# Mutating a minibinder against ribosomal protein uL23

The target is the bacterial large ribosomal subunit protein uL23.

Target sequence: MPVATFDPTIHILKPLMTERSTLLKEQFNQYVFAVLPTSTKTDVKRAVEELFKVKVSAVRTMNVKGKFRRFGKGGGFKSDWKKAIVTLKTGDKIELVDQVS

Starting minibinder: DKYDKIFKILLKFRKKFVKLLRKMGPGNDPKYVRYFLSIMMLIQMYPLKDVKKLLKLIKKFEKKILKAIKENPKKIEKLFKEFIKKVKEILKQQ

Here is the predicted structure of the unmutated complex.
């Protein structure tokens, strides 16, 4: 029985850069991503490992509701998304900025 | 917010790119997703001063890259590398 194909390209939507996420990266080797609401912890782990060729030791996820601001028509409409905090194996890093060099 | 607009445009571009590339046969190459993630990281690393210039650049490369999928797939990687370089240039200016 062939194994179902896993698509690593659809789960990781964007990296999140905040003061907290910067601290997590520097101090705990943890990377924060927005991921699909339907992505499981296992989906995120596999996607990160395949995209970046790293080993993931842990994944935490939390659902985030998209906001429609009470300004009505003035604000952007945010879709629901999931936040994932990915802990890498000691020694592994993700270096997104250096891919061009 | 200005970041939200830029990221919505980039995610929409990525969705079109992935869909079109999948239709063309070889499937998605993880490196292209890494290119999109790199661009999004760069945008967050620097103060975003010239939103209009960055949006024009993104729209320009969206057209070029989506066209290249059909016409000259061998150029796609070069176009992404050029795109990333120009994003860096805009973001690093004062």
């Amino acid at each position: 029985m062939p194994v179902a194909t896993f698509d690593p390209t659809i789960h990781i939507l964007k990296p999140l850069m905040t003061e907290r996420s910067t601290l997590l990266k520097e101090q705990f080797n943890q990377y924060v991503f927005a991921v699909l609401p339907t992505s499981t912890k296992t989906d995120v782990k596999r996607a990160v490992e395949e995209l970046f060729k790293v080993k993931v030791s842990a994944v935490r996820t939390m659902n985030v509701k998209g906001k429609f601001r009470r300004f009505g028509k003035g604000g952007g409409f945010k879709s629901d998304w999931k936040k994932a905090i990915v802990t890498l194996k000691t020694g592994d890093k993700i270096e997104l900025v250096d891919q061009v060099s | 917010d200005k970041y939200d607009k830029i990221f919505k445009i980039l995610l929409k571009f990525r969705k079109k790119f992935v869909k079109l590339l999948r239709k063309m046969g070889p499937g998605n190459d993880p490196k292209y997703v890494r290119y999109f993630l790199s661009i999004m990281m760069l945008i967050q690393m620097y103060p975003l001063k010239d939103v209009k210039k960055l949006l024009k650049l993104i729209k320009k490369f969206e057209k070029k890259i989506l066209k290249a999928i059909k016409e000259n797939p061998k150029k796609i990687e070069k176009l992404f590398k050029e795109f990333i370089k120009k994003v860096k240039e805009i973001l690093k200016q004062q």

Every structure described here, and every gain, loss or lack of change, is a computational estimate rather than a measurement.

## Design 1: Ile69→Val

Shortening Ile69 to valine in the binder's third helix is predicted to be tolerated. Neither side chain makes lasting contact with the target, so removing a methyl group here has little to act on. The starting sequence remains the baseline, the best design so far and the one the next mutation is made on.

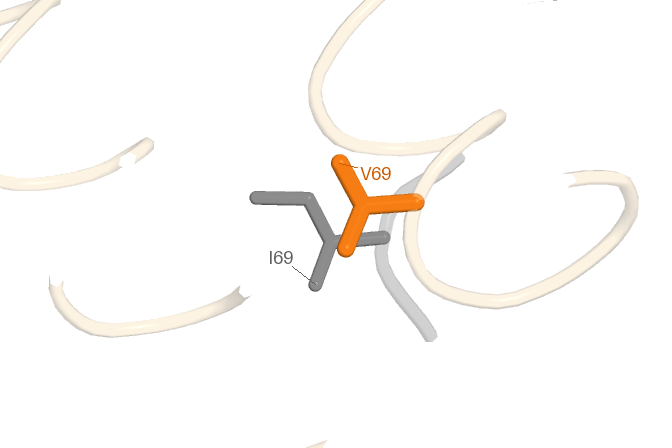
Ile69→Val, with the old side chain in gray and the new one in orange; target residues, blue in the close-ups, are too distant to appear here. Each close-up shows one of several predicted models, with close polar atoms joined by dashes; the discussion ignores those that don't recur across predictions.

## Design 2: Leu37→Gly

With Leu37→Gly in the second helix, the design is expected to be a much weaker binder. Leucine nestles against the target's Ile12, Lys14, Pro15, Phe52 and Leu96, whereas the glycine variant cannot be placed reliably on the target. Glycine probably leaves this largely nonpolar patch unfilled, and it also tends to destabilize helices. Leucine stays.

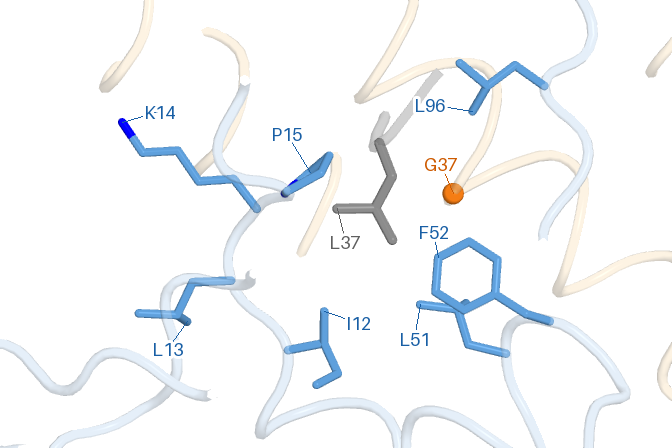
Leu37→Gly among the target's Ile12, Lys14, Pro15, Phe52 and Leu96.

## Design 3: Leu37→Met

Methionine at the same position is predicted to be neutral. It reaches much the same target residues as leucine, adding Leu13 and giving up Phe52, while a few contacts elsewhere slip. Taken with the glycine result, this suggests that the site needs hydrophobic bulk but allows some freedom of shape. The baseline is unchanged.

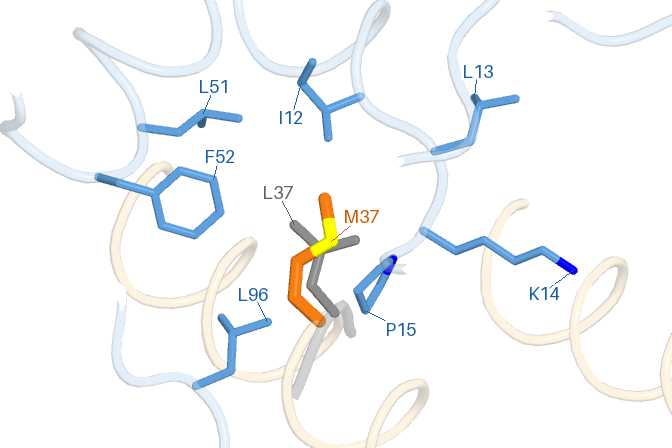
Leu37→Met with the target's Ile12, Leu13, Lys14, Pro15, Phe52 and Leu96.

## Design 4: Arg34→Leu and Met40→Tyr

Together, Arg34→Leu and Met40→Tyr in the second helix are predicted to be damaging. Leu34 still rests against the target's Leu51 and Phe52, but cannot make arginine's hydrogen bond to the Leu51 backbone. Tyr40, like methionine, lies against target Lys14 and Pro15, yet nearby the binder's Leu37 loses touch with Lys14. The missing bond or crowding by the ring could contribute, but the two cannot be separated. Neither mutation is kept.

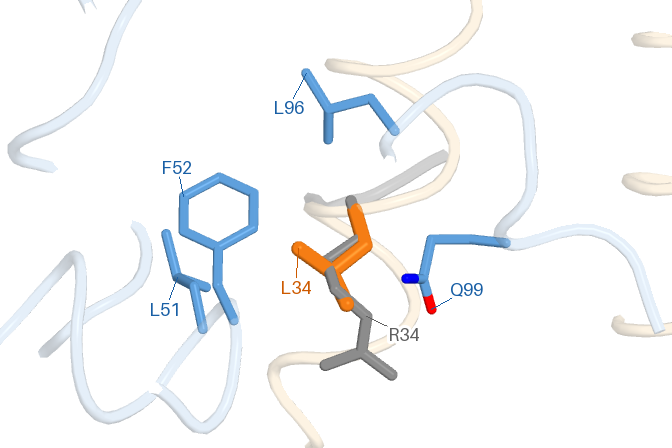
Arg34→Leu beside the target's Leu51, Phe52, Leu96 and Gln99.

## Design 5: Lys8→Tyr and Met40→Ile

Combining Lys8→Tyr in the first helix with Met40→Ile is expected to leave binding about the same. Position 8 has no persistent target contact with either residue. Isoleucine takes over methionine's packing against target Lys14 and Pro15, so a branched aliphatic side chain appears adequate there. A salt bridge forms between binder Asp4 and target Lys78 without a net benefit, and the baseline stands.

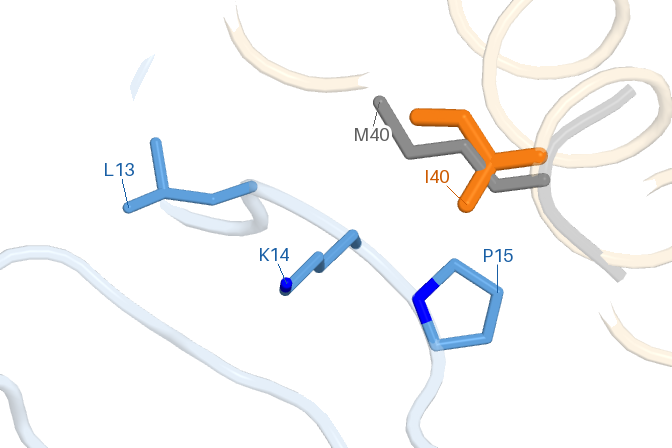
Met40→Ile next to the target's Leu13, Lys14 and Pro15.

## Design 6: Lys8→Glu and Met41→Tyr

The pair Lys8→Glu and Met41→Tyr is predicted to be tolerated. The charge reversal at position 8 occurs away from the target. In the second helix, Tyr41 covers the same target residues as methionine did: Pro15, Met17, Leu96 and Val97. This nonpolar surface seems able to accommodate a ring without rewarding it, and the pair is not carried forward.

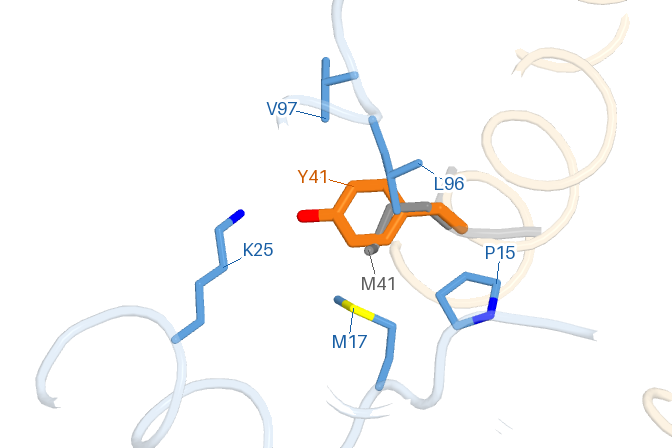
Met41→Tyr with the target's Pro15, Met17, Lys25, Leu96 and Val97.

## Design 7: Leu37→Lys

Leu37→Lys is predicted to be severely damaging. Leucine's packing around the target's Ile12, Pro15 and Phe52 gives way to a complex with no dependable arrangement. Lysine is close to methionine in size, so the likely problem is its charge, which would be buried among nonpolar groups and near the target's own Lys14. The baseline retains leucine.

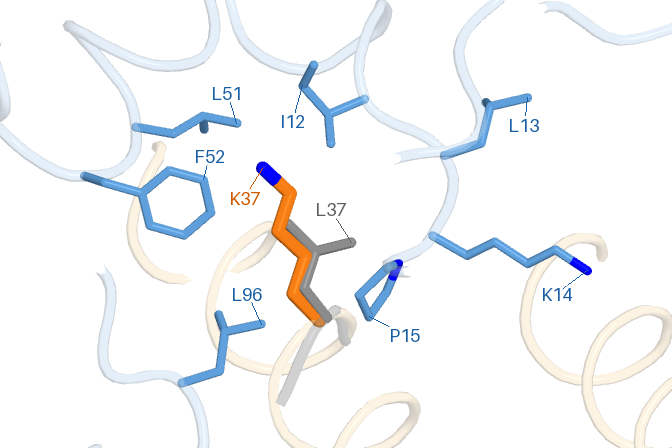
Leu37→Lys, laid onto the baseline's pose, among the target's Ile12, Lys14, Pro15, Phe52 and Leu96.

## Design 8: Phe7→Leu and Arg34→His

Little change in affinity is expected from Phe7→Leu, in the first helix, together with Arg34→His. Leucine preserves phenylalanine's contact with target Lys14. His34 leaves target Leu51 but stays against Phe52, reaches Val97 and hydrogen-bonds to the backbone of Glu95. Arginine's bond to Leu51 thus looks dispensable, at least when other contacts arise. The baseline holds.

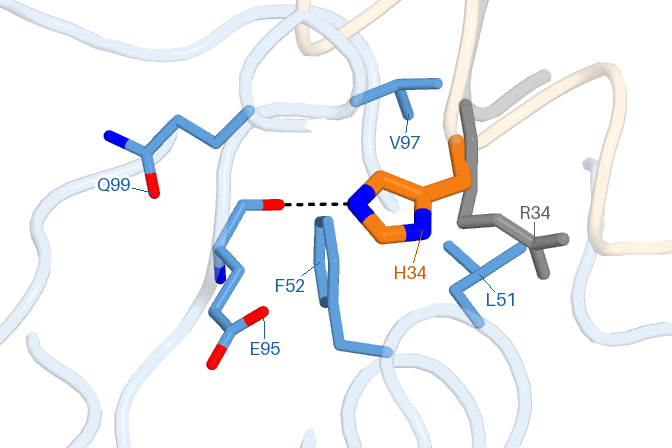
Arg34→His near the target's Leu51, Phe52, Glu95 and Val97.

## Design 9: Asn28→Met and Gln44→Arg

Asn28→Met, in the loop after the first helix, and Gln44→Arg, in the second helix, are jointly predicted to be neutral. Met28 touches target Thr9 but lacks asparagine's hydrogen bond to it. Gln44 bonds to the target backbone at Pro15 and Met17, whereas arginine keeps the bond and packing at Met17 only. The binder shifts on the target, and new contacts, including a hydrogen bond from its Arg22 to Thr9, may offset the losses. Both mutations are set aside.

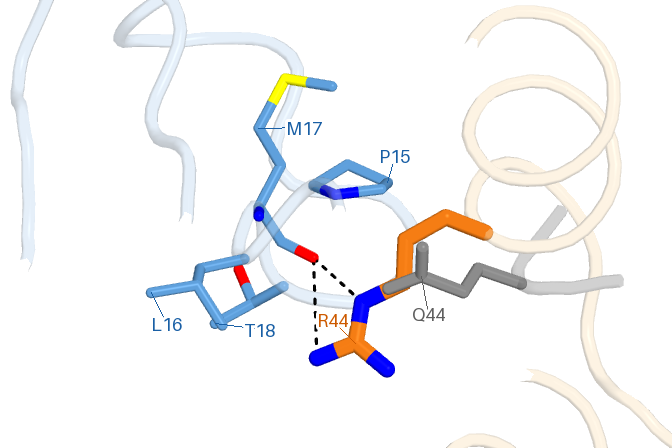
Gln44→Arg alongside the target's Pro15, Leu16, Met17 and Thr18.

## Design 10: Arg34→Lys and Met41→Tyr

A design carrying Arg34→Lys and Met41→Tyr is expected to bind about as well as the baseline. Lys34 loses both the bond and the packing with target Leu51, touching only Phe52. Tyr41 retains methionine's partners and adds a hydrogen bond to target Lys25. An extra hydrogen bond need not improve a design, since exposed polar groups already bond well to water. Neither mutation is adopted.

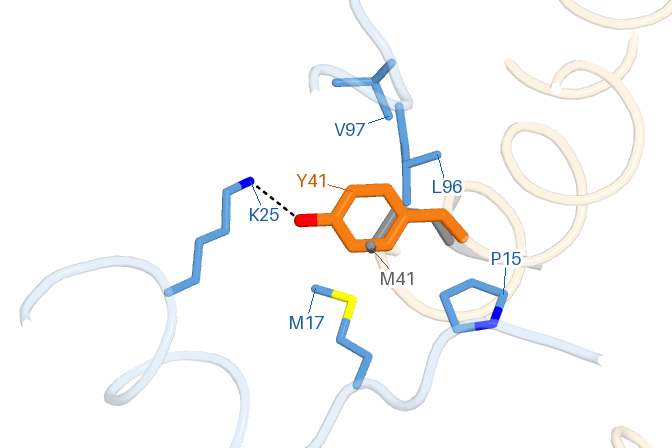
Met41→Tyr facing the target's Pro15, Met17, Lys25, Leu96 and Val97.

## Design 11: Lys88→Asn

In the fourth helix, Lys88→Asn is predicted to be tolerated. Lysine only grazes the target's Val100, and the shorter asparagine makes no consistent contact. Such a marginal interaction probably contributes little, and the baseline stays as it is.

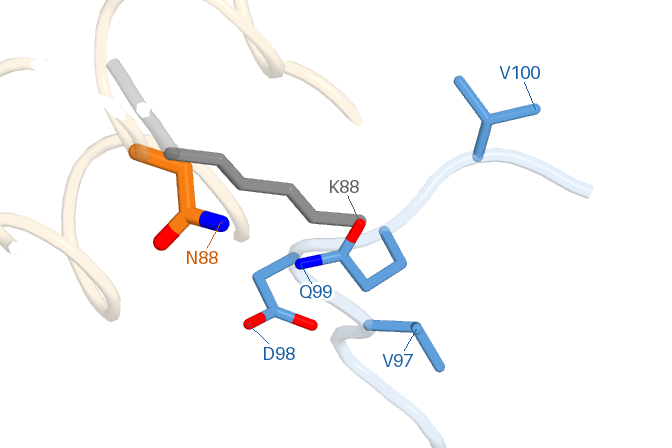
Lys88→Asn near the target's Val97, Asp98, Gln99 and Val100.

## Design 12: Met41→Ala

With Met41→Ala alone, the design is expected to be a stronger binder. Alanine keeps contact with the target's Met17 and Leu96 but no longer reaches Pro15 or Val97. Elsewhere, binder Asp4 pairs with target Lys78 and binder Arg22 bonds to target Thr9, though both interactions also appeared in neutral designs.

The contacts therefore do not readily explain the gain. Alanine favors helices and has no flexible side chain to immobilize, which may help; relief of a severe clash is less likely, since tyrosine fitted here. This design becomes the baseline.

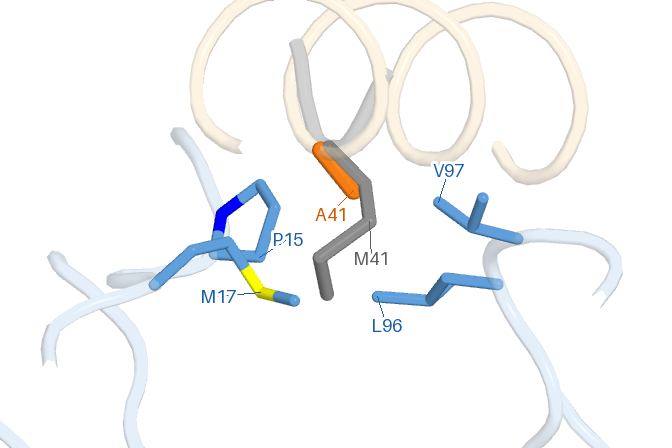
Met41→Ala opposite the target's Pro15, Met17, Leu96 and Val97.

## Design 13: Val33→Leu and Arg34→His

Adding Val33→Leu and Arg34→His, neighbors in the second helix, is predicted to give a weaker binder. Leu33 touches the target's Thr9 and Leu51, as valine did. His34 loses Leu51 and keeps only Phe52, this time without the alternative contacts seen in design 8. Leucine may fit less well, or histidine may suit this setting poorly, but neither is tested alone. The baseline keeps Val33 and Arg34.

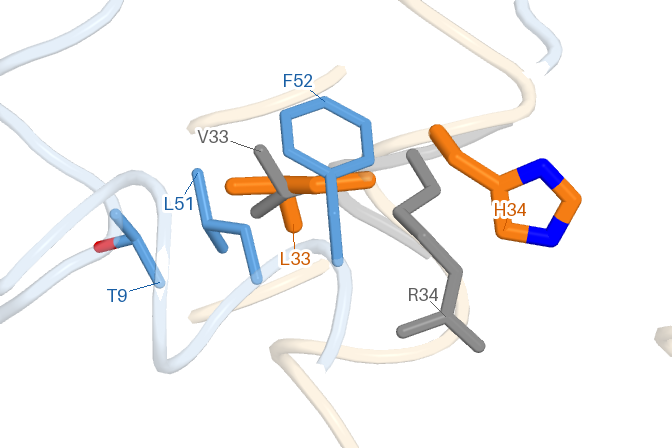
Val33→Leu and Arg34→His with the target's Thr9, Leu51 and Phe52.

## Design 14: Val18→Ile

Val18→Ile, in the first helix, is predicted to be neutral. The extra methyl group turns a glancing contact with target Thr9 into fuller packing, but the added surface is presumably too small to matter. Valine is retained.

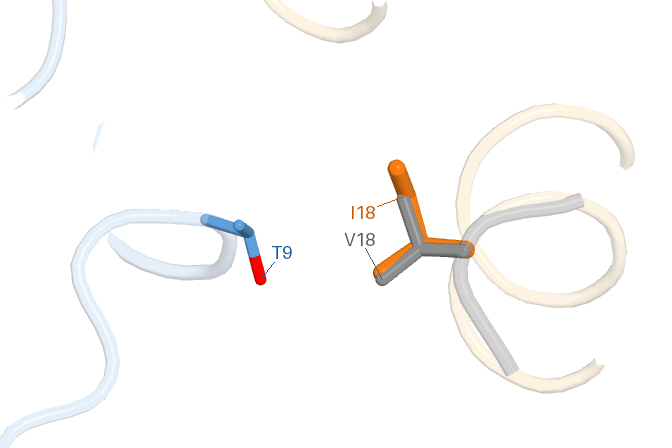
Val18→Ile beside the target's Thr9.

## Design 15: Leu37→Glu and Ala41→Tyr

A much weaker binder is expected when Leu37→Glu is combined with Ala41→Tyr. Glu37 holds on to the target's Pro15 and Phe52 but loses Ile12 and Lys14. Tyr41 adds packing against Pro15 and a hydrogen bond to target Lys25, while binder Arg22 and Arg34 lose their hydrogen bonds to Thr9 and Leu51.

Burying a charge at position 37 would be costly, as the lysine variant suggested. However, this design also surrenders the favorable alanine, so the loss cannot be assigned wholly to glutamate. Both mutations are dropped.

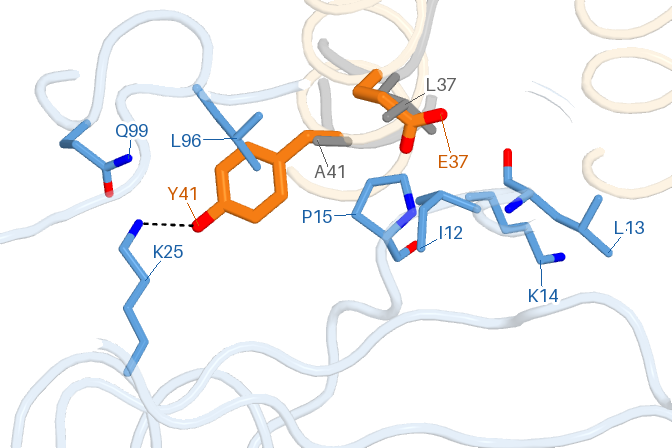
Leu37→Glu and Ala41→Tyr with the target's Ile12, Lys14, Pro15, Lys25 and Leu96.

## Design 16: Asp29→Glu and Met45→Gln

Asp29→Glu and Met45→Gln, at opposite ends of the second helix, are together predicted to be advantageous. Position 29 only brushes target Thr9, before and after. Gln45 keeps methionine's contact with target Val97 but lets go of Met17. No new interaction accounts for the gain. A polar residue may suit the rim of the interface, or glutamate may suit the helix, but neither mutation can be credited alone. Both join Ala41 in the new baseline.

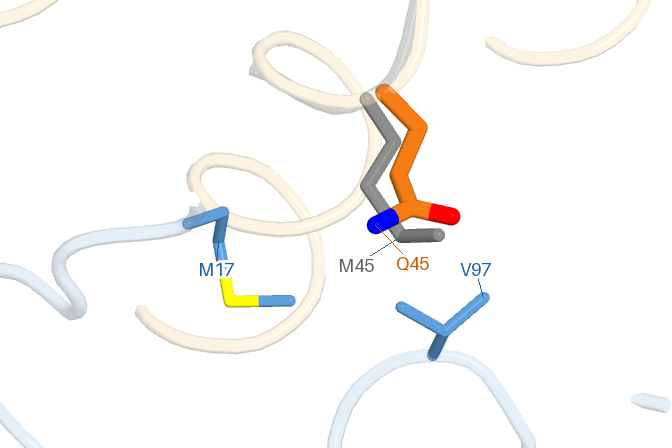
Met45→Gln near the target's Met17 and Val97.

## Design 17: Val33→Ser and Met40→Thr

The combination of Val33→Ser and Met40→Thr is predicted to be highly damaging. Serine trades valine's packing against target Thr9 and Leu51 for a hydrogen bond to Thr9. Threonine scarcely reaches target Lys14 and Pro15, which methionine covered, and binder Val18 and Arg22 also lose their hold on Thr9. Small polar residues probably strip too much nonpolar contact from either side of Leu37, though each one's share is unknown. The baseline is kept.

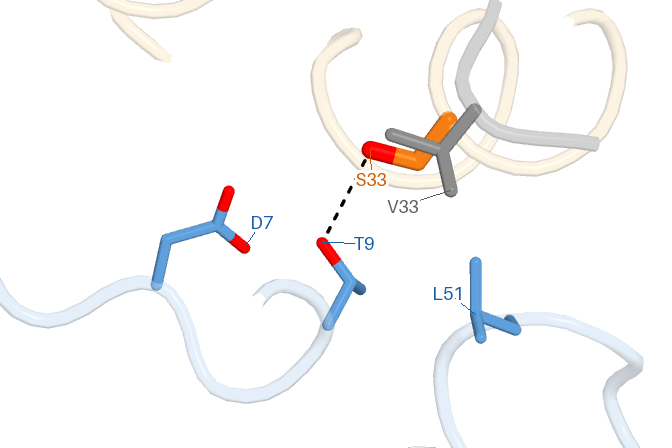
Val33→Ser with the target's Asp7, Thr9 and Leu51.

## Design 18: Lys19→Arg

Lys19→Arg in the first helix is expected to make little difference. The positive charge is conserved and neither residue engages the target, so lysine stays.

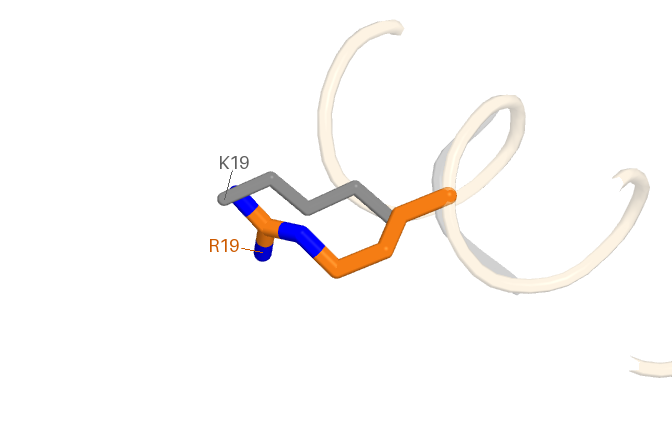
Lys19→Arg, with no target residue near enough to be drawn.

## The resulting design

Design 16 is the best overall, carrying Asp29→Glu, Met41→Ala and Met45→Gln. It is expected to be a much stronger binder than the starting sequence, and its interface is modelled with confidence.

Final sequence: DKYDKIFKILLKFRKKFVKLLRKMGPGNEPKYVRYFLSIMALIQQYPLKDVKKLLKLIKKFEKKILKAIKENPKKIEKLFKEFIKKVKEILKQQ

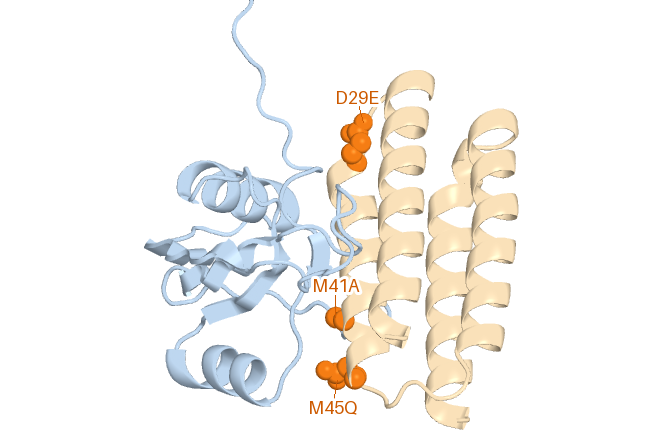
The final complex, with the target in pale blue, the binder in pale orange and the side chains that differ from the start as orange spheres.

## What the predictions favor for this target

The predictions favor a helix that presents nonpolar side chains to the surface around the target's Ile12, Lys14, Pro15, Leu51 and Phe52. Binder position 37 is central and needs a sizeable hydrophobic residue, leucine or methionine. On its flanks, valine is preferred at 33 and methionine or isoleucine at 40, although the evidence for these comes from paired mutations. At 41, facing target Met17 and Leu96, alanine does better than larger residues. Glu29 and Gln45 are favored as a pair.

Polar contacts surround this core. Binder Arg14 bonds to the target backbone at Thr9 and Ile12, Arg22 engages Asp7 and Thr9, and Asp4 pairs with Lys78. Binder Ser38 bonds to the target's Leu96 backbone and Gln99. These positions were never mutated, so their individual value is unknown. The backbone bonds from binder Arg34 and Gln44 are reasonable to keep, though some designs tolerated replacing these residues.

The main things to avoid are glycine or a charge at 37, and small polar residues at 33 and 40 together. The pairs Leu34 with Tyr40 and Leu33 with His34 are also disfavored. Extra bulk or an extra hydrogen bond does not by itself promise higher predicted affinity.